Fitting an antibody to a four helix bundle protein

The target is a four helix bundle protein from a Bacteroidota bacterium.

Target sequence: MASIRNFKKEVNQLTNEVISDCFIYLDLHPGENRNEVGKIISDTVKIRNEIIEKLNHPKDKENSKLLKKHYKKLAEKLYKEVHLSFERLSEISGRKK

Starting antibody Fv, with each chain numbered sequentially: VH: DVQLQESGPSLVKPSQTLSLTCSVTGDTAGTLLWSWIRKFPGNRLEYMGFVYEGDFTHYNPSLKSRISITRDTSKNQYYLDLNSVTTEDTATYYCANNRLEYWGQGTLVTVSA VL: DIVLTQSPATLSVTPGNSVSLSCRASQSISTRLHWYQQKSHESPRLLIKYASQSLSGIPSRFSGSGSGTDFTLSINSVETEDFGMYFCQQAANLHSTFGGGTKLEIK

This is the structural model for those sequences.
Amino acid sequence: MASIRNFKKEVNQLTNEVISDCFIYLDLHPGENRNEVGKIISDTVKIRNEIIEKLNHPKDKENSKLLKKHYKKLAEKLYKEVHLSFERLSEISGRKK
Amino acid sequence: DVQLQESGPSLVKPSQTLSLTCSVTGDTAGTLLWSWIRKFPGNRLEYMGFVYEGDFTHYNPSLKSRISITRDTSKNQYYLDLNSVTTEDTATYYCANNRLEYWGQGTLVTVSA
Amino acid sequence: DIVLTQSPATLSVTPGNSVSLSCRASQSISTRLHWYQQKSHESPRLLIKYASQSLSGIPSRFSGSGSGTDFTLSINSVETEDFGMYFCQQAANLHSTFGGGTKLEIK
């Protein structure tokens, strides 16, 4: 229970870091790549909501081995998607000025 | 230029919901976020949260589930609802754009029995 | 939460003198710090963004410096219209926070 609460905090923290960096980009580059950066924001919100939903409603809650595997898969998904989101923003930021 | 104006009641009783409206005029084309900020007696500023394009909100954790920020783009209006208020919610409330470059004039809300 | 500590709480100055206002963050925020002025009965006014970036319409006597955890707002040759409250704000994450403010008053 405590580890699930801590993982939910991590989901929110990491996704908020992506979104925060996206807003900083938009503030520093008014009108530039607004639709593309906006897509990163919306995708990140969707990823967060999907992970939190699956954490709140696990399908195999009576089988502790399946439940642990489920949470591990969600953690791997979180780290992968956050990494990819930062890479997307970095690619946009590195384009010609 | 963007102009913002807060409106709503100046007196709210404890346990009620504080509801404020931010009316926006001018060129909003570059604005993606609409924020609410409040200033307590004693000059302490608190960032309350924002709404982004109607789909995403972020709220100050200290306000938990008491806060809701919404928008009506057809009216160029943005709304703050703060539930279950106490005297500690007495403050001047401001709305502002995503860079906090443009602020409304502020509206003092007193929470008192 | 990222805590911003502003010092001094009150600064008394004679017009024409220069002053420096301090803002210290509880963790590194790179240059993601903004400065605001608020005069009596007015809304806050953005003076400096991202630690040191000037804005159109802000007098050049206002300048900002710093990065990481220590930030300074400098006012060169204070004018009578400069008296009021000064706040720093961090924008390092979605949960933005403000410093407690420095009151600049006439000596």

All structures and binding outcomes here are computed predictions, not measurements.

The first mutant combines H:F50→I, H:Y52→D and L:L94→I, where H: marks the heavy chain, L: the light chain, and unprefixed residues belong to the target. All three original side chains touch F23; H:Y52 also reaches I41, and L:L94 lies against N16, I19 and S20. This variant is predicted to bind far less tightly than the starting design, which remains the baseline. It cannot be placed reliably on the target. Losing two rings and putting a charge beside F23 probably spoils a hydrophobic cluster.

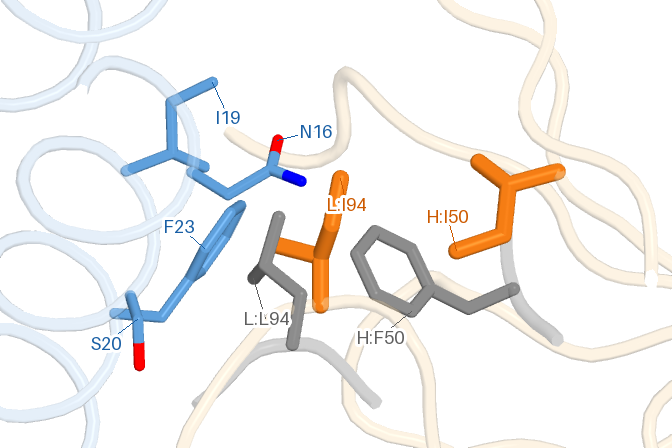
L:L94→I and H:F50→I near N16, I19, S20 and F23, with old side chains gray, new ones orange and target residues blue. In every panel, a dashed line is a polar contact in that particular model; a bond that most other predictions lack is treated as absent in the text.

The next mutant carries H:F56→H, L:A91→S and L:L94→S. H:F56, in CDR-H2, covers I19 and V45, while in CDR-L3, L:A91 grazes S20 and I24 beside the broader contact of L:L94. Next to the baseline, it is predicted to bind far worse, and no dependable binding pose emerges. Every swap adds polarity, which plausibly suits this largely nonpolar helix face poorly.

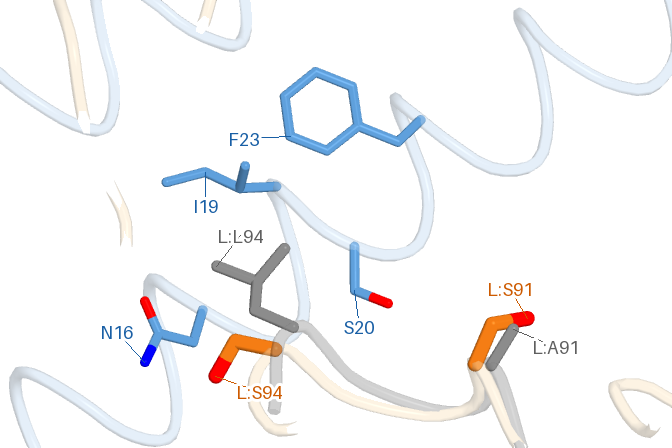
L:L94→S and L:A91→S, laid onto the baseline pose, with N16, I19, S20 and F23.

H:F56→L replaces the ring over I19 and V45, and L:Q53→L replaces a CDR-L2 glutamine that only brushes L28. Should both be adopted, the target is expected to be held more tightly, so this mutant becomes the baseline. H:L56 keeps the V45 contact, L:L53 still only brushes L28, and the framework residue L:K49 gains a salt bridge to D27. Position H:56 evidently needs no ring, though the gain cannot be assigned to either swap.

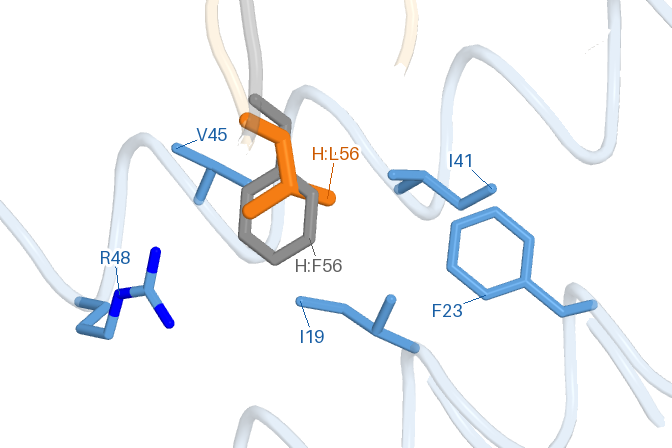
H:F56→L with I19, F23, I41, V45 and R48.

H:G30→H and H:L32→V in CDR-H1 come with H:D55→I in CDR-H2. The glycine skims R34, the leucine rests on L26 and R34, and the aspartate has no steady partner. The variant is predicted to bind more tightly, and all three swaps are carried forward. H:H30 lies against P30 and hydrogen bonds to the G31 backbone, H:V32 retains both leucine contacts, and H:I55 meets S42. Two nearly idle positions now touch the target, which may explain the gain. In this baseline H:L56 reaches I19 and F23 as well as V45.

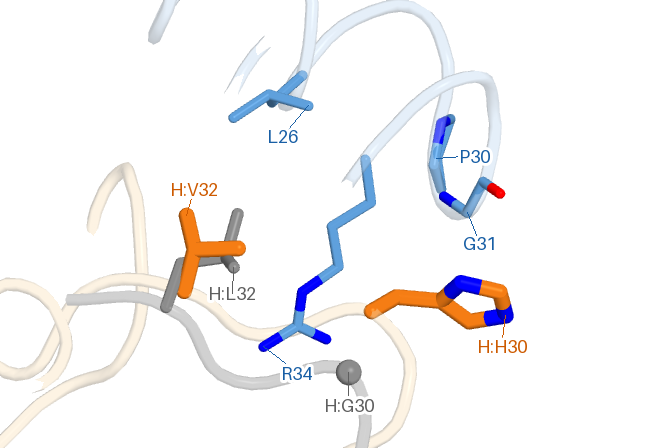
H:L32→V and H:G30→H with L26, P30, G31 and R34.

H:Y52→L, H:I55→V and H:L56→H alter the CDR-H2 residues that together cover I19, F23, I41, S42 and V45. Against the baseline, predicted binding is far worse, and the model finds no convincing placement. This is the second time a histidine at H:56 accompanies such a loss, suggesting that the patch prefers a nonpolar partner, but the missing tyrosine could matter as much.

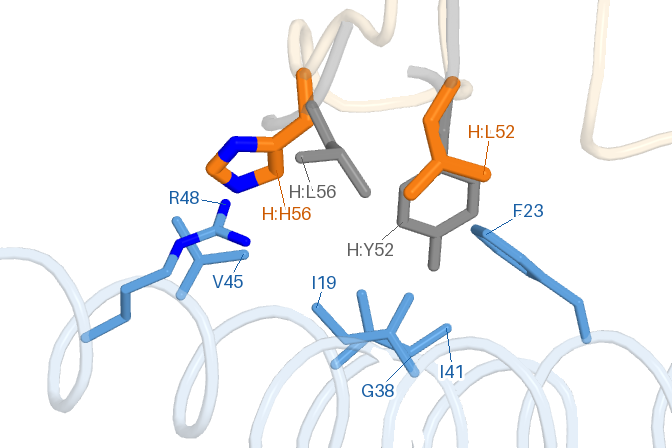
H:Y52→L and H:L56→H, overlaid on the baseline pose, with I19, F23, G38, I41, V45 and R48.

H:H30→Y changes the residue that meets the P30–G31 loop, and H:E53→Q neutralizes the salt-bridge partner of R34. If these are adopted, the modelled hold on the target weakens, so the baseline stays. H:Y30 touches P30 and G31 without the hydrogen bond, H:Q53 has no lasting contact, and H:V32 loses L26. The loss of two polar links is a likely cause, since an amide cannot offer arginine the attraction of a carboxylate.

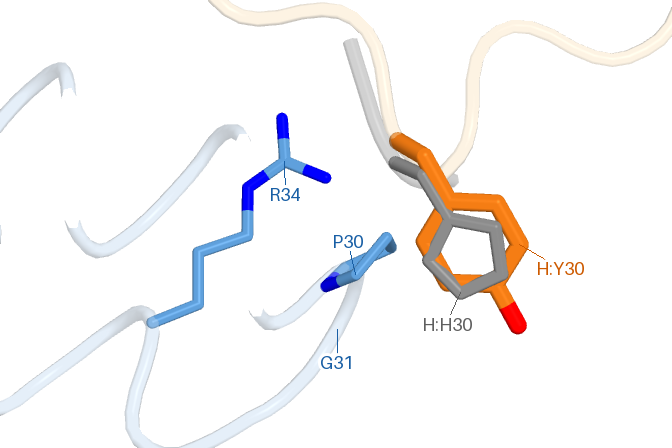
H:H30→Y with P30, G31 and R34.

Another mutant joins H:Y52→I, L:Y50→F and L:L94→R. H:Y52 and L:L94 both meet F23, while L:Y50, in CDR-L2, spans I24, D27 and L28 and hydrogen bonds to D27. It is predicted to bind far less tightly than the baseline, with no trustworthy pose. Placing a long, charged arginine beside I19 and F23 is probably costly, and the other swaps remove a ring and a hydroxyl.

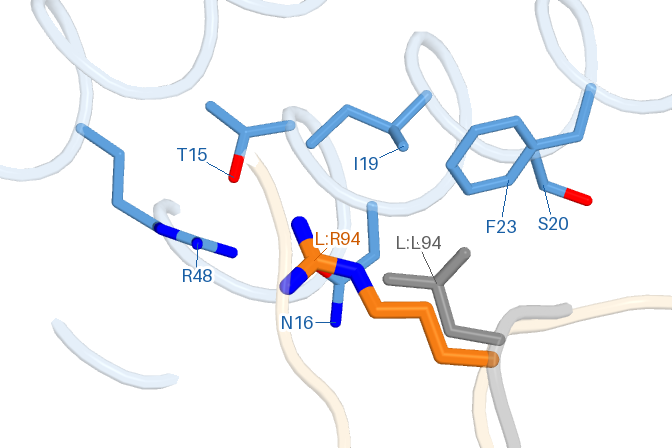
L:L94→R, superposed on the baseline pose, with T15, N16, I19, S20, F23 and R48.

H:L33→Y and H:F50→Y change two neighbors of F23, and H:I55→S shortens the residue at S42. Compared with the baseline, the mutant is expected to bind far worse. Both tyrosines still touch F23, but H:S55 loses its contact and H:L56 no longer reaches I19 or F23. The added bulk and hydroxyls may crowd the pocket around F23, although the serine could also loosen CDR-H2.

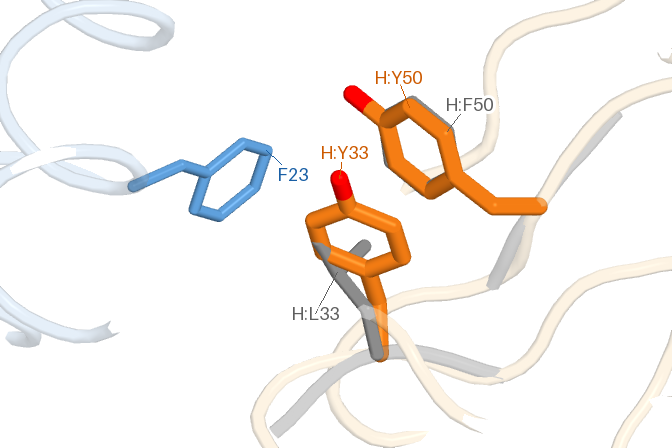
H:L33→Y and H:F50→Y around F23.

H:F50→Y appears again, now with H:R99→N and L:Y50→F. H:F50 touches F23, while H:R99, in CDR-H3, lies against D27, the hydrogen-bond partner of L:Y50. Were these swaps adopted, the predicted hold would be far weaker. H:Y50 still meets F23 and H:N99 hydrogen bonds to D27. L:F50 keeps its packing but cannot make the tyrosine's hydrogen bond, and the L:A92 backbone loses its bond to S20. These lost bonds may contribute, and the poor showing of both H:Y50 mutants hints that a hydroxyl is unwelcome beside F23.

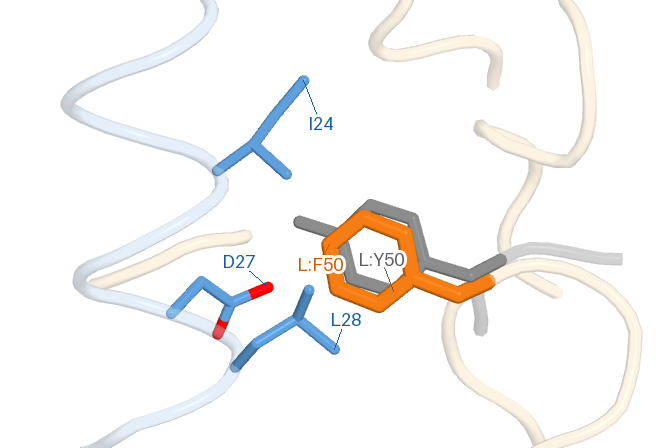
L:Y50→F with I24, D27 and L28.

H:T28→L and L:N93→T alter residues that just graze R34 and S20, respectively, and H:Y52→F removes the hydroxyl from the ring on F23 and I41. This variant is predicted to bind far less tightly than the baseline. H:F52 keeps both contacts, while H:L28 and L:T93 make no steady ones. Such small contact changes do not explain so large a drop.

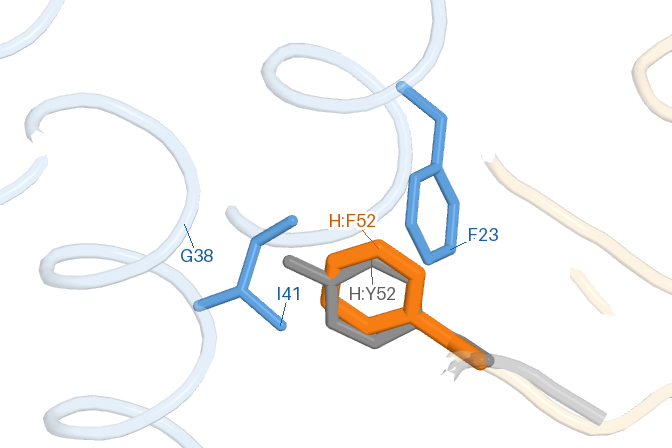
H:Y52→F with F23, G38 and I41.

The next mutant has H:T31→S, H:R99→L and L:H95→N. H:T31 hydrogen bonds to R34 through its backbone, H:R99 lies against D27 but no longer forms its starting salt bridge, and L:H95 has no stable contact. Next to the baseline it is predicted to bind better, and it takes over that role. H:S31 keeps the backbone bond, H:L99 still rests on D27, L:N95 stays clear, and H:V32 gains F23. However, the hydrogen bonds from H:A29 to R34, H:H30 to G31 and L:A92 to S20 disappear. Better packing around F23 may outweigh them, and a positive charge at H:99 appears dispensable.

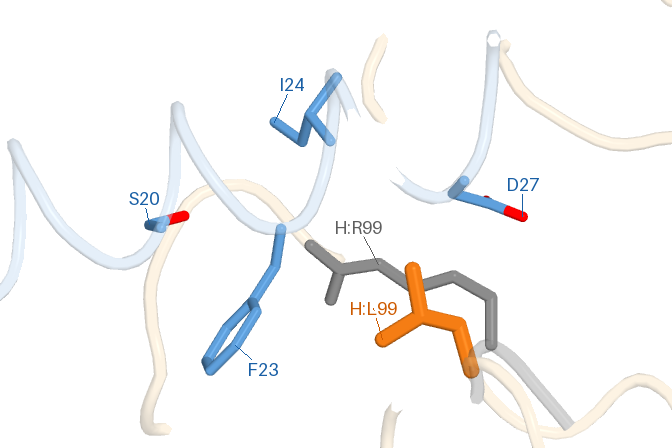
H:R99→L with S20, F23, I24 and D27.

L:L53→M, L:A91→V and L:N93→Q all act on glancing contacts: L:L53 with L28, L:A91 with S20 and I24, and L:N93 with S20. Should they be adopted, the target is expected to be held about equally tightly, so the baseline stands. L:M53 settles against L28 and the L:A92 bond to S20 returns, while L:V91 and L:Q93 remain marginal. Added contacts at this rim seem to be worth little.

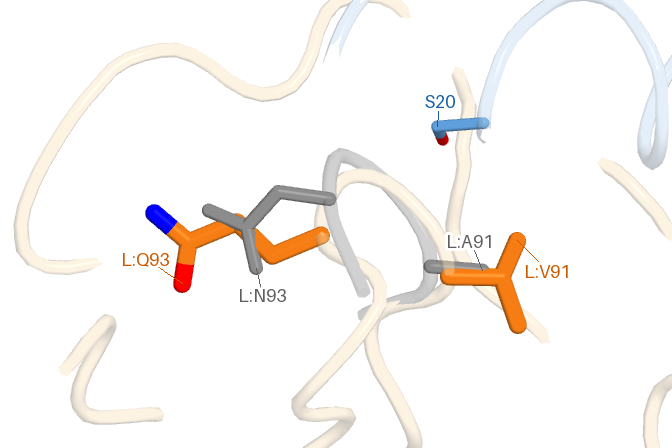
L:A91→V and L:N93→Q near S20.

H:V32→A trims the side chain on F23 and L26, L:Y50→H changes the ring over I24, D27 and L28, and L:N93→D puts a charge near S20. The variant is predicted to bind less tightly and is set aside. H:A32 loses its contacts and H:L56 loses F23. L:H50 keeps I24, L28 and the D27 hydrogen bond but no longer lies against D27, which L:K49 now does. The backbone bond to R34 moves from H:S31 to H:A29, and L:A91 gains one to S20. Thinner coverage of F23 and L26 is a plausible cause.

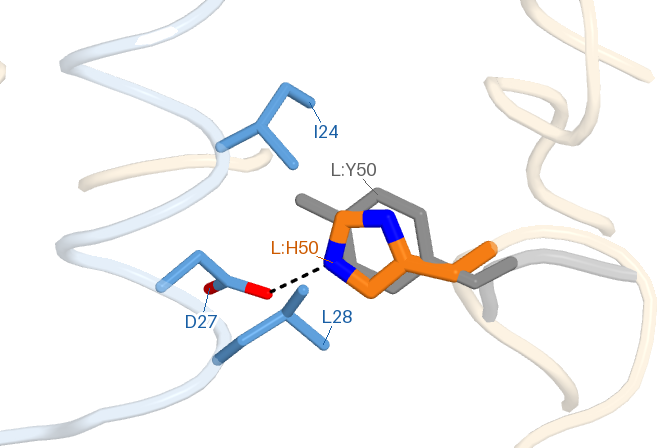
L:Y50→H with I24, D27 and L28.

H:L33→I, H:L99→P and L:L53→Q change residues that touch F23, touch D27 and brush L28, respectively. Beside the baseline, this mutant is computed to bind about equally well, and it is not kept. H:I33 still meets F23, H:P99 only skims D27, L:Q53 stays peripheral, and the L:A92 bond to S20 reappears. Isoleucine probably preserves the nonpolar surface needed at H:33, while the other two positions look forgiving.

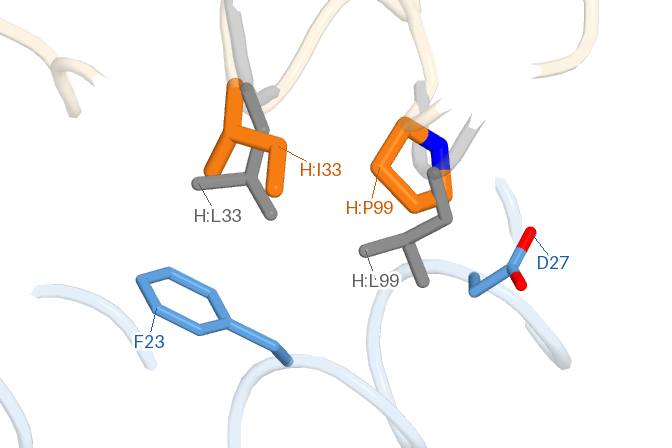
H:L99→P and H:L33→I with F23 and D27.

H:E53→D shortens the partner of R34, H:L56→A cuts back the residue on I19, F23 and V45, and L:L53→P alters the light contact with L28. If these are adopted, the predicted hold becomes far weaker, and no reliable pose is found. Alanine likely leaves the hydrophobic patch uncovered, though a shorter acid or a proline-distorted loop could also contribute.

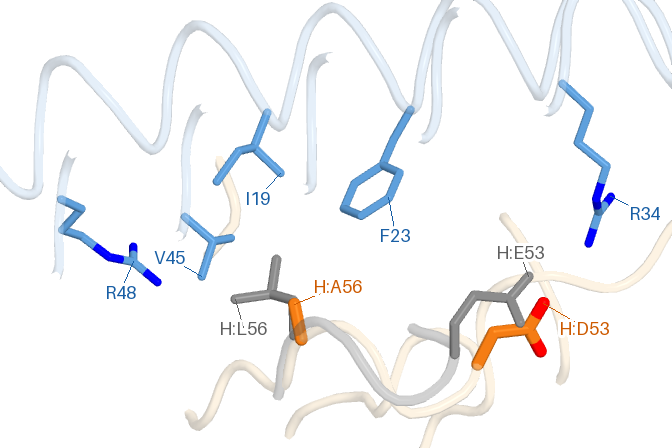
H:L56→A and H:E53→D, laid onto the baseline pose, with I19, F23, R34, V45 and R48.

H:F50→G and L:L94→A strip two side chains that meet F23, while L:L53→V changes the one near L28. This variant is predicted to bind far less tightly than the baseline and cannot be positioned with confidence. The two truncations probably remove much of the wall around F23, along with the cover over N16, I19 and S20.

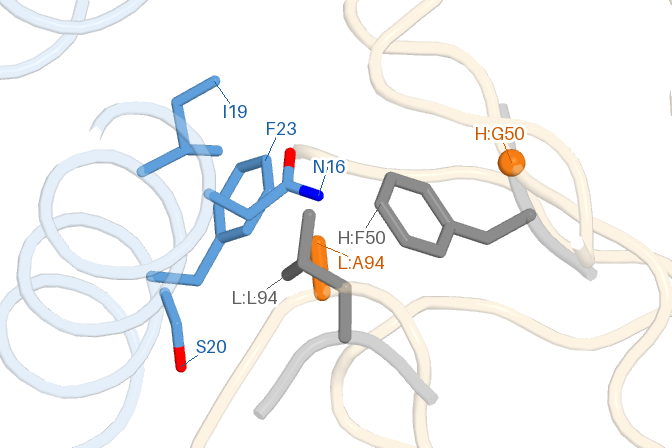
L:L94→A and H:F50→G with N16, I19, S20 and F23.

H:H58→F replaces a CDR-H2 histidine that grazes N16, and L:A91→V again enlarges the alanine near S20 and I24. Relative to the baseline, predicted binding is about the same, and neither swap is kept. H:F58 makes no steady contact and L:V91 remains marginal, so both seem to lie outside the core.

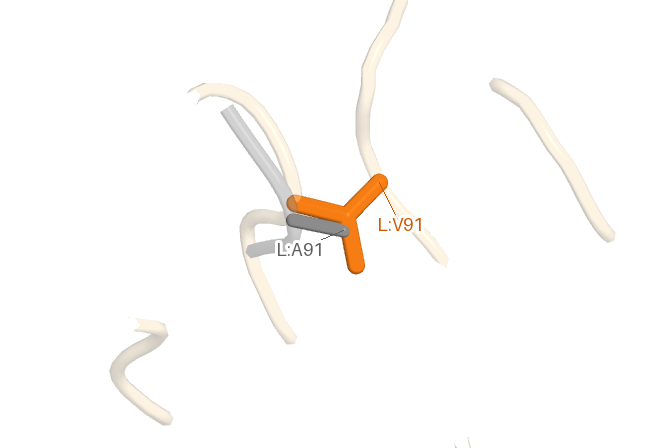
L:A91→V, with no target residue close enough to be drawn.

The best design overall is therefore the baseline set by H:T31→S, H:R99→L and L:H95→N, which also carries H:G30→H, H:L32→V, H:D55→I, H:F56→L and L:Q53→L. It has a confidently modelled interface and is predicted to bind far better than the starting antibody.

Final sequences: VH: DVQLQESGPSLVKPSQTLSLTCSVTGDTAHSVLWSWIRKFPGNRLEYMGFVYEGILTHYNPSLKSRISITRDTSKNQYYLDLNSVTTEDTATYYCANNLLEYWGQGTLVTVSA VL: DIVLTQSPATLSVTPGNSVSLSCRASQSISTRLHWYQQKSHESPRLLIKYASLSLSGIPSRFSGSGSGTDFTLSINSVETEDFGMYFCQQAANLNSTFGGGTKLEIK

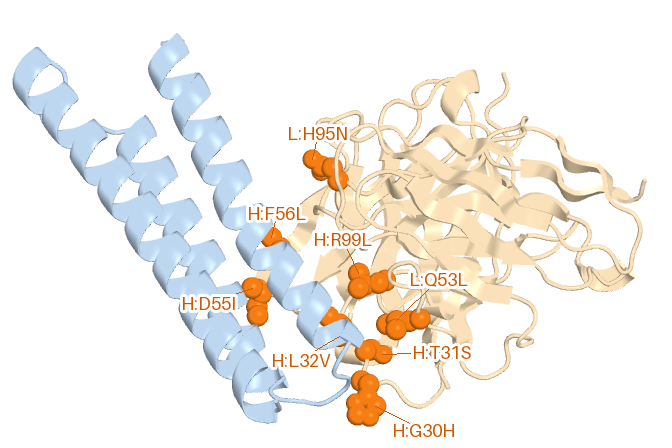
The final complex, with the target pale blue, the binder pale orange and side chains that differ from the start as orange spheres.

Because the swaps came in groups, preferences at single positions are inferences. Above all, the predictions favor a hydrophobic enclosure for F23 and the nearby I19, L26, I41 and V45. It is built from valine or leucine at H:32, leucine or isoleucine at H:33, phenylalanine at H:50, tyrosine at H:52, and leucine at H:56 and L:94. H:I55 on S42 and H:H30 on P30 extend it.

Around that core, the predictions favor matched polar partners: H:E53 for R34, L:R32 for D21, and L:K49 and the L:Y50 hydroxyl for D27, with the L:Y50 ring covering I24 and L28. H:99 can be uncharged, while L:53, L:91 and H:58 tolerate some variation. H:E101 remains close to the like-charged D27, an untested possible liability.

The predictions argue against truncating the side chains around F23, adding charges or hydroxyls among them, or giving up the salt bridge to R34. Even conservative swaps at H:50, H:52 and L:94 deserve caution, since every mutant that altered one of these is predicted to bind far worse.